# An antibody meets a glutaredoxin, swap by swap

Our target is a glutaredoxin family protein from a Deltaproteobacteria bacterium: MMHAAPVLLYTRTGCPYCAAMRAELAARGVAVREVNLTEHPEAVAELLKVTRGRRIVPVVVGGGRIEIAPEGGSSF

Our starting binder is an antibody Fv: VH: QVHLVQSGAEVKEPGSSVTVSCKASGGTLDDHPISWVRQAPGQGLEWMGGILAVLGVATSAQRFQGRVTFTADESTTTVYMDLSSLRSDDTAVYYCARDMMIDDAGHRTLTSVGFESWGQGTLVTVSS VL: EIVMTQSPATLSLSSGERATLSCRASRSIRKYLAWYQQKPGQAPRLLIYDYSKRMTGFSARFAGSGSGTEFTLTISSLQSEDSAIYYCQQDYNLNSLTFGQGTKVEIK

Let's look at the site. Numbering is sequential along each chain; binder residues are labelled heavy or light, and the rest belong to the target. In the middle, heavy CDR3 pairs its backbone with the target's I66 to I68 strand, beside the loop of G63, G64 and R65. Heavy CDR1 meets R52, heavy CDR2 rests on the helix around V50, and the light chain gathers around R28.

Every structure and outcome here is a computed prediction, untested by experiment. Each round is compared with the parent, meaning the best design so far.

## The heavy loops

We begin with heavy L110->M, and predicted affinity is higher. The leucine lies against R52, R54 and I68. Methionine gives up R54 but keeps the other two, along with the backbone hydrogen bond to I68. Its flexible, unbranched chain may simply fit more comfortably. This design becomes the parent.

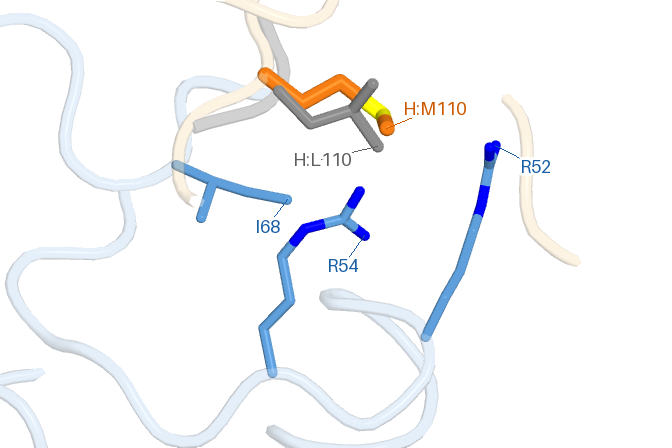
Heavy L110->M near R52, R54 and I68, with the old side chain gray, the new one orange and target residues blue. The close-ups each come from a single predicted structure, whose polar contacts are dashed; a bond that most other predictions lack is treated as absent in the text.

With heavy V54->A, predicted binding is weaker. Valine leans on K49, whereas alanine only grazes E46 and V50, probably too short to cover the helix. We keep valine.

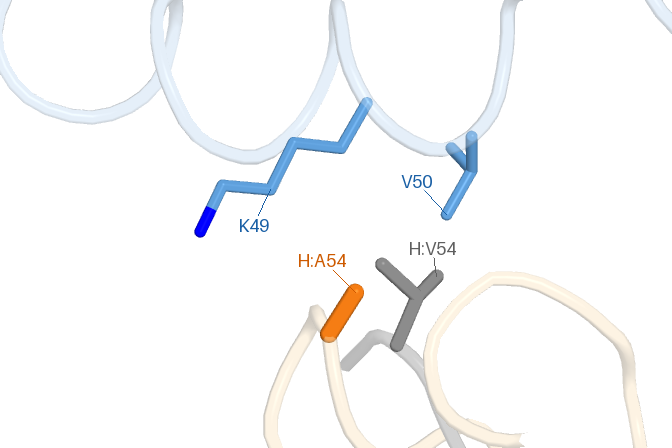
Heavy V54->A beside target K49 and V50.

Heavy H32->Y is expected to hurt. Histidine hydrogen-bonds to R52; tyrosine rests against that arginine without the bond, suggesting that a bigger ring cannot replace the polar contact.

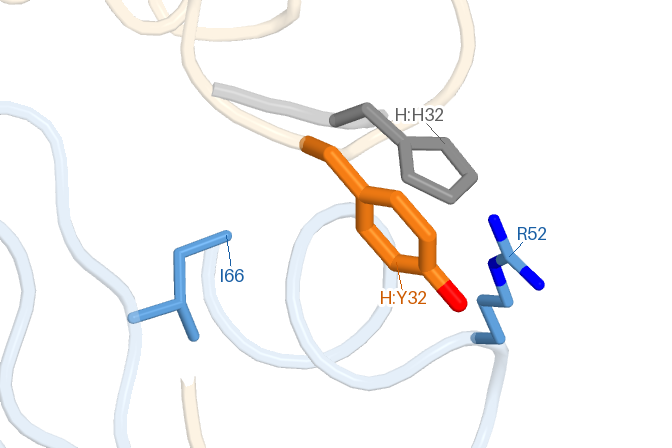
Heavy H32->Y with target R52 and I66.

Next comes heavy G114->W, which is far less likely to bind, by the model. The glycine has no lasting contact with the target, and with tryptophan the complex cannot be placed reliably. The contacts offer no explanation, though the loop may need glycine's small size or flexibility.

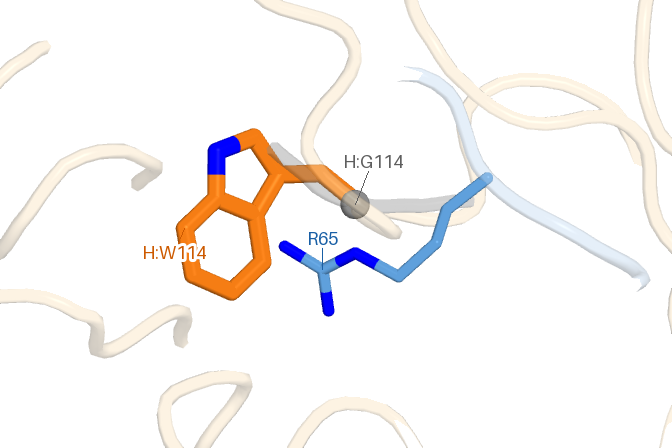
Heavy G114->W and target R65.

## Around light CDR3 and the target's glycine loop

For light N95->F, predicted affinity is much lower. Asparagine hydrogen-bonds to the backbone of A5. Phenylalanine trades this for contact with V7 and V30, and light R27 loses its bond to the R28 backbone. Despite the hydrophobic neighbours, this spot seems to suit a small polar group.

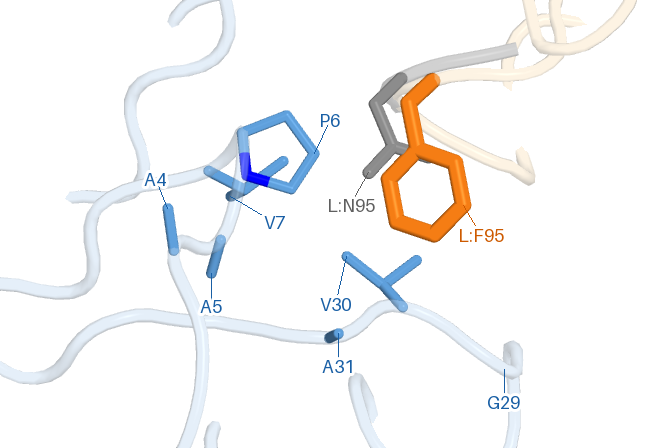
Light N95->F among target residues including A5, V7 and V30.

Now take heavy H32->Q + heavy T59->N + light Y92->W, a combination that is inferior by the score. The heavy swaps lose hydrogen bonds to R52 and the G63 backbone, respectively. Tryptophan preserves tyrosine's contacts with R28, but light R27 lets go of the backbone of A27 and R28. We cannot pin the result on any one swap.

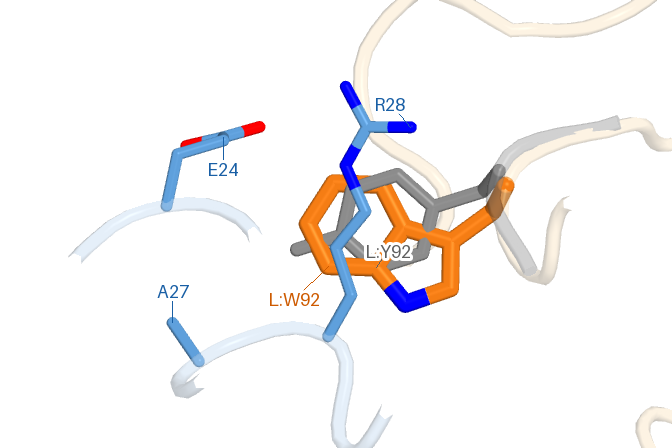
Light Y92->W beside target E24, A27 and R28.

Light L94->P gives stronger predicted binding. Like leucine, proline sits against V7 and R65, and it adds a backbone hydrogen bond with G64. Light Y32 gains a bond to E67 and light N93 reaches V30, although heavy T59 loses its bond to G63. Proline's rigid ring may hold the loop in a suitable shape. We carry it forward.

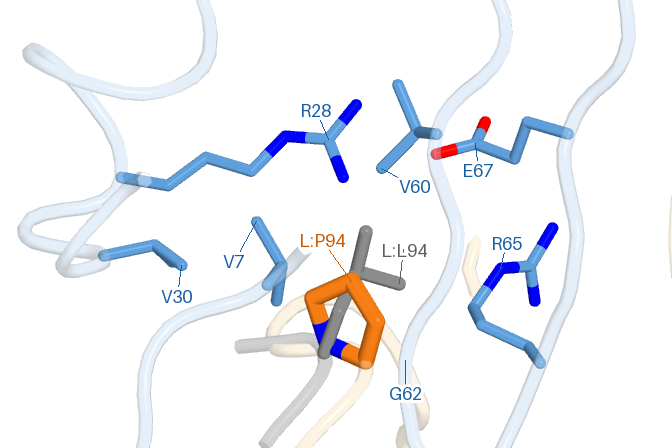
Light L94->P with target residues including V7, V30, R65 and E67.

Heavy T59->S leaves predicted affinity about the same. In this parent, threonine only brushes A5 and G63, and serine is similarly loose against G63 and G64. Contacts gained nearby bring no net benefit, so threonine stays.

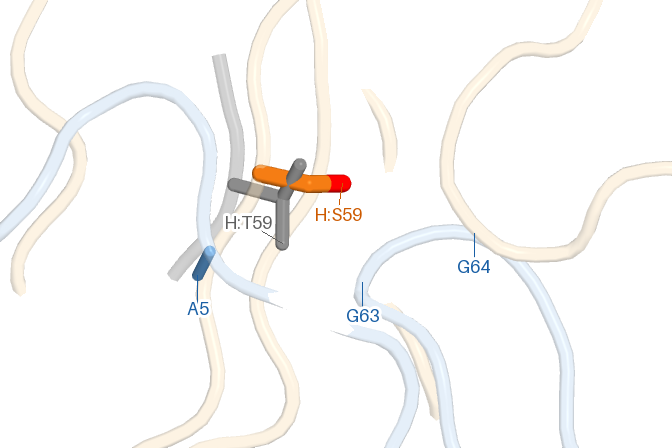
Heavy T59->S near target A5, G63 and G64.

The model finds light N93->F less likely to bind. Phenylalanine keeps asparagine's contact with V30 and adds R28, but light R27 loses its hold on A27 and R28. The ring may be crowding out a useful neighbour.

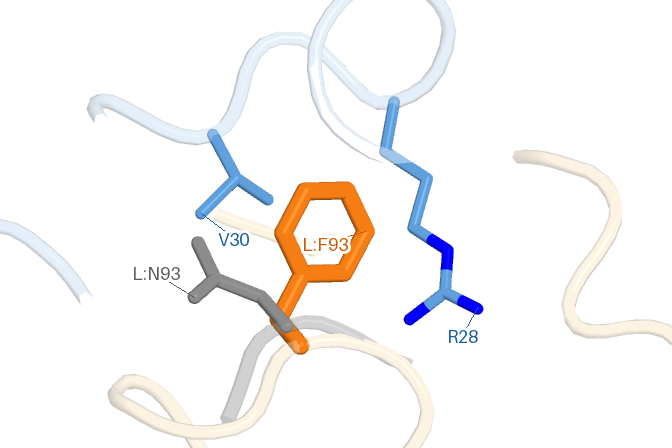
Light N93->F with target R28 and V30.

What about light Y92->E? Predicted binding is weaker. Glutamate forms a salt bridge with R28, while this position's backbone hydrogen bond moves from R28 to R65. Elsewhere, heavy S112 loses its bond to R65 and heavy D31 its salt bridge with R52. The new charge pair apparently does not repay that disturbance.

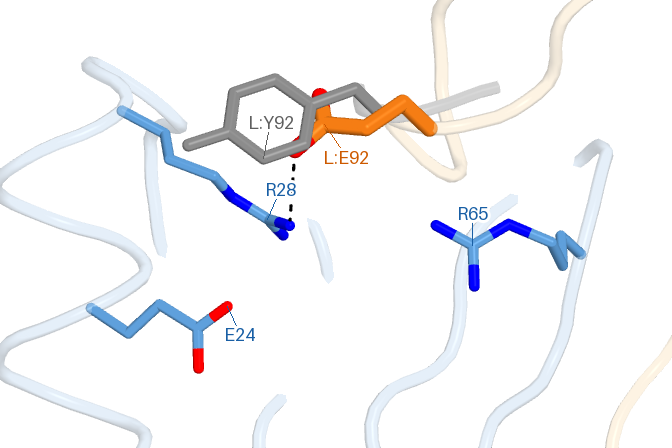
Light Y92->E among target E24, R28 and R65.

## The heavy chain's face, from the V50 helix to the central strand

Heavy D31->N + heavy V57->T + heavy M101->L is superior by the score. Where aspartate forms a salt bridge with R52, asparagine bonds to the V50 backbone and nestles against V50 and R52. Heavy D30 takes over the salt bridge, and heavy L52 shifts from I66 to V50 and V61. Heavy position 57 remains peripheral, and heavy L101 touches I66 as methionine does. No swap can claim the credit alone, and all three enter the parent.

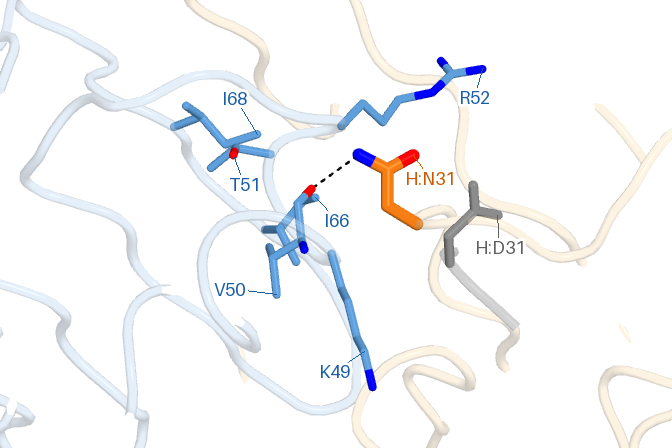
Heavy D31->N with target residues including V50, R52 and I66.

With heavy D99->E, predicted binding is essentially unchanged. Aspartate now only skims G64, R65 and I66. The longer glutamate settles against G64, but heavy T111 loses contact with P70. The parent stands.

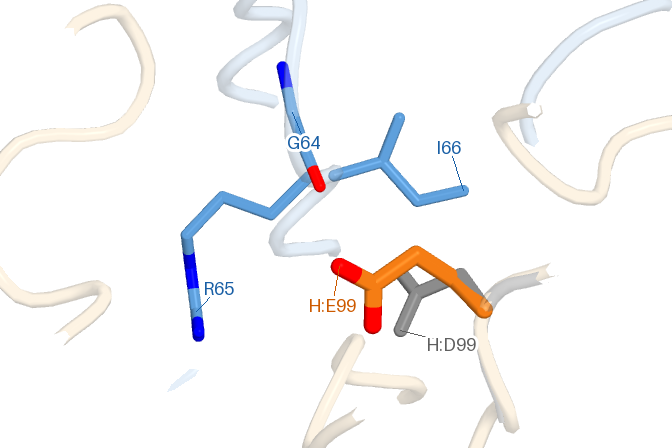
Heavy D99->E beside target G64, R65 and I66.

Heavy R108->K is expected neither to help nor to hurt. Arginine hydrogen-bonds to S75, while lysine makes only glancing contacts with R54, I56 and I68. That bond seems to matter little, though arginine stays.

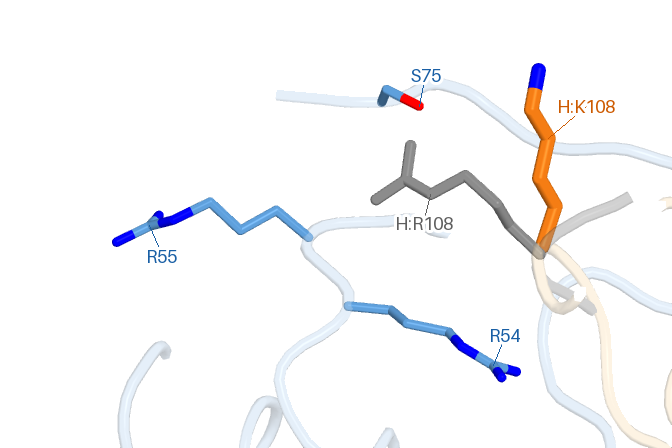
Heavy R108->K near target R54, R55 and S75.

In the round with heavy N31->T, predicted affinity is lower. Threonine still touches V50 and R52, but hydrogen-bonds to R52 instead of the V50 backbone. Heavy D30 loses its salt bridge and heavy L52 slips back to I66. This suggests that asparagine supports the arrangement of its neighbours.

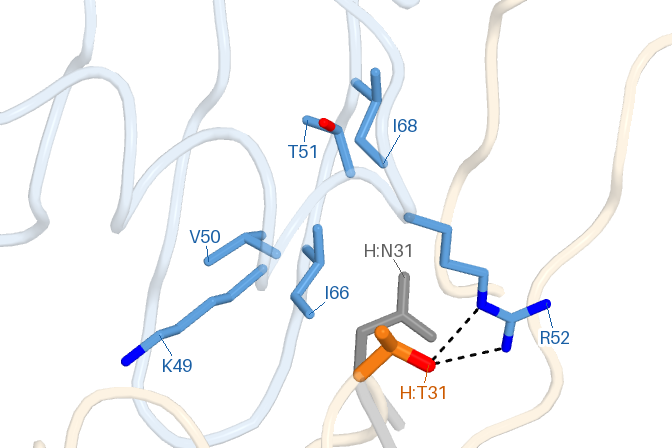
Heavy N31->T with target residues including V50, R52 and I66.

Heavy N31->L + heavy L52->G + heavy L101->V makes predicted binding far weaker. Heavy L31 touches R52, but its side chain cannot hydrogen-bond to V50. Glycine gives up the packing against V50 and V61, and valine no longer holds I66. Any of these losses could contribute.

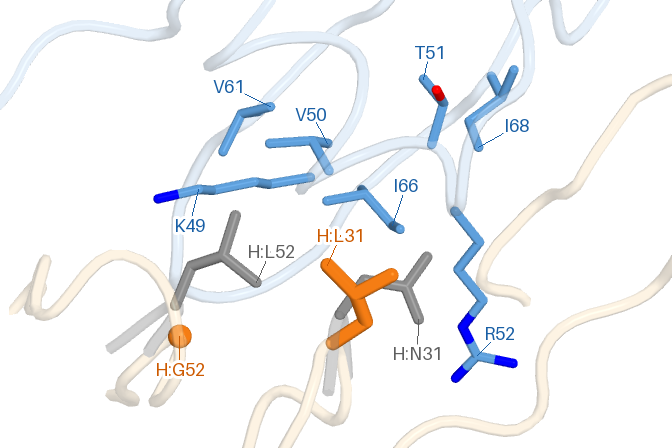
Heavy N31->L + heavy L52->G near target V50, R52, V61 and I66.

Heavy R108->Y is about level with the parent by the score. Tyrosine exchanges the S75 hydrogen bond for contact with I56. As with lysine, the position looks tolerant, and the swap is not kept.

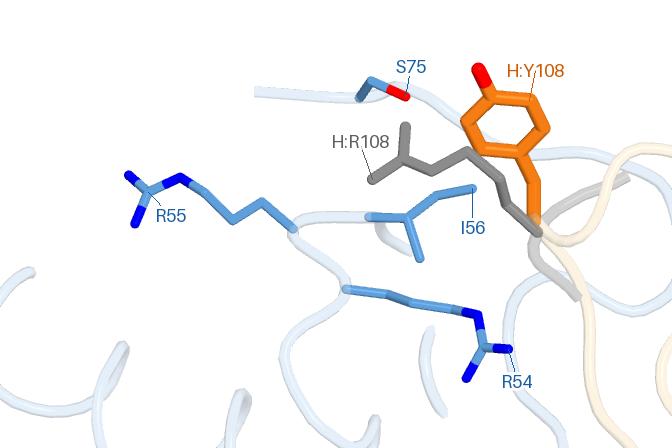
Heavy R108->Y among target R54, R55, I56 and S75.

Heavy G50->L is expected to hurt badly. Glycine scarcely meets G63, whereas leucine presses against G63 and G64. Heavy P33 loses R65, and heavy L52 loses V50 and V61. The added bulk probably wedges the surfaces apart, so glycine stays.

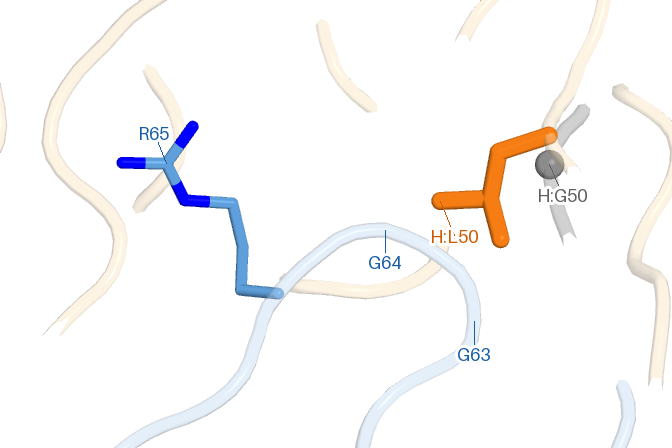
Heavy G50->L beside target G63, G64 and R65.

## The whole interface

The best design carries heavy D31->N + heavy V57->T + heavy M101->L + heavy L110->M + light L94->P. It is far superior to the start by the score, and its interface is predicted with confidence.

Here is its sequence: VH: QVHLVQSGAEVKEPGSSVTVSCKASGGTLDNHPISWVRQAPGQGLEWMGGILAVLGTATSAQRFQGRVTFTADESTTTVYMDLSSLRSDDTAVYYCARDMLIDDAGHRTMTSVGFESWGQGTLVTVSS VL: EIVMTQSPATLSLSSGERATLSCRASRSIRKYLAWYQQKPGQAPRLLIYDYSKRMTGFSARFAGSGSGTEFTLTISSLQSEDSAIYYCQQDYNPNSLTFGQGTKVEIK

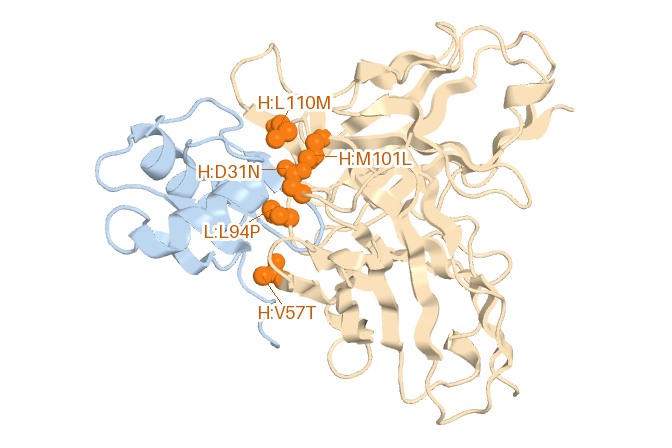
The final complex, with the target pale blue, the binder pale orange and side chains that differ from the start as orange spheres.

So what does this target want? Along its central strand, the predictions favor backbone pairing from heavy M110 and heavy S112, with hydrophobic side chains at heavy 110 and heavy 101 covering I68 and I66. Around V50 and R52, they favor asparagine at heavy 31 and a hydrogen-bonding histidine over tyrosine at heavy 32. Heavy D30 supplies the negative charge there, and aliphatic side chains at heavy 52, 54 and 55 cover the helix.

On the other side, they favor proline at light 94, small polar asparagines at light 93 and 95, and tyrosine at light 92 against R28, while light D91 pairs with R65.

Heavy 59, 99 and 108 tolerate the single swaps tried. What the predictions discourage is bulk at heavy G50 or heavy G114, phenylalanine at light 93 or 95, and trimming the hydrophobic side chains of heavy CDR2. Before trusting any new contact, look at what its neighbours give up.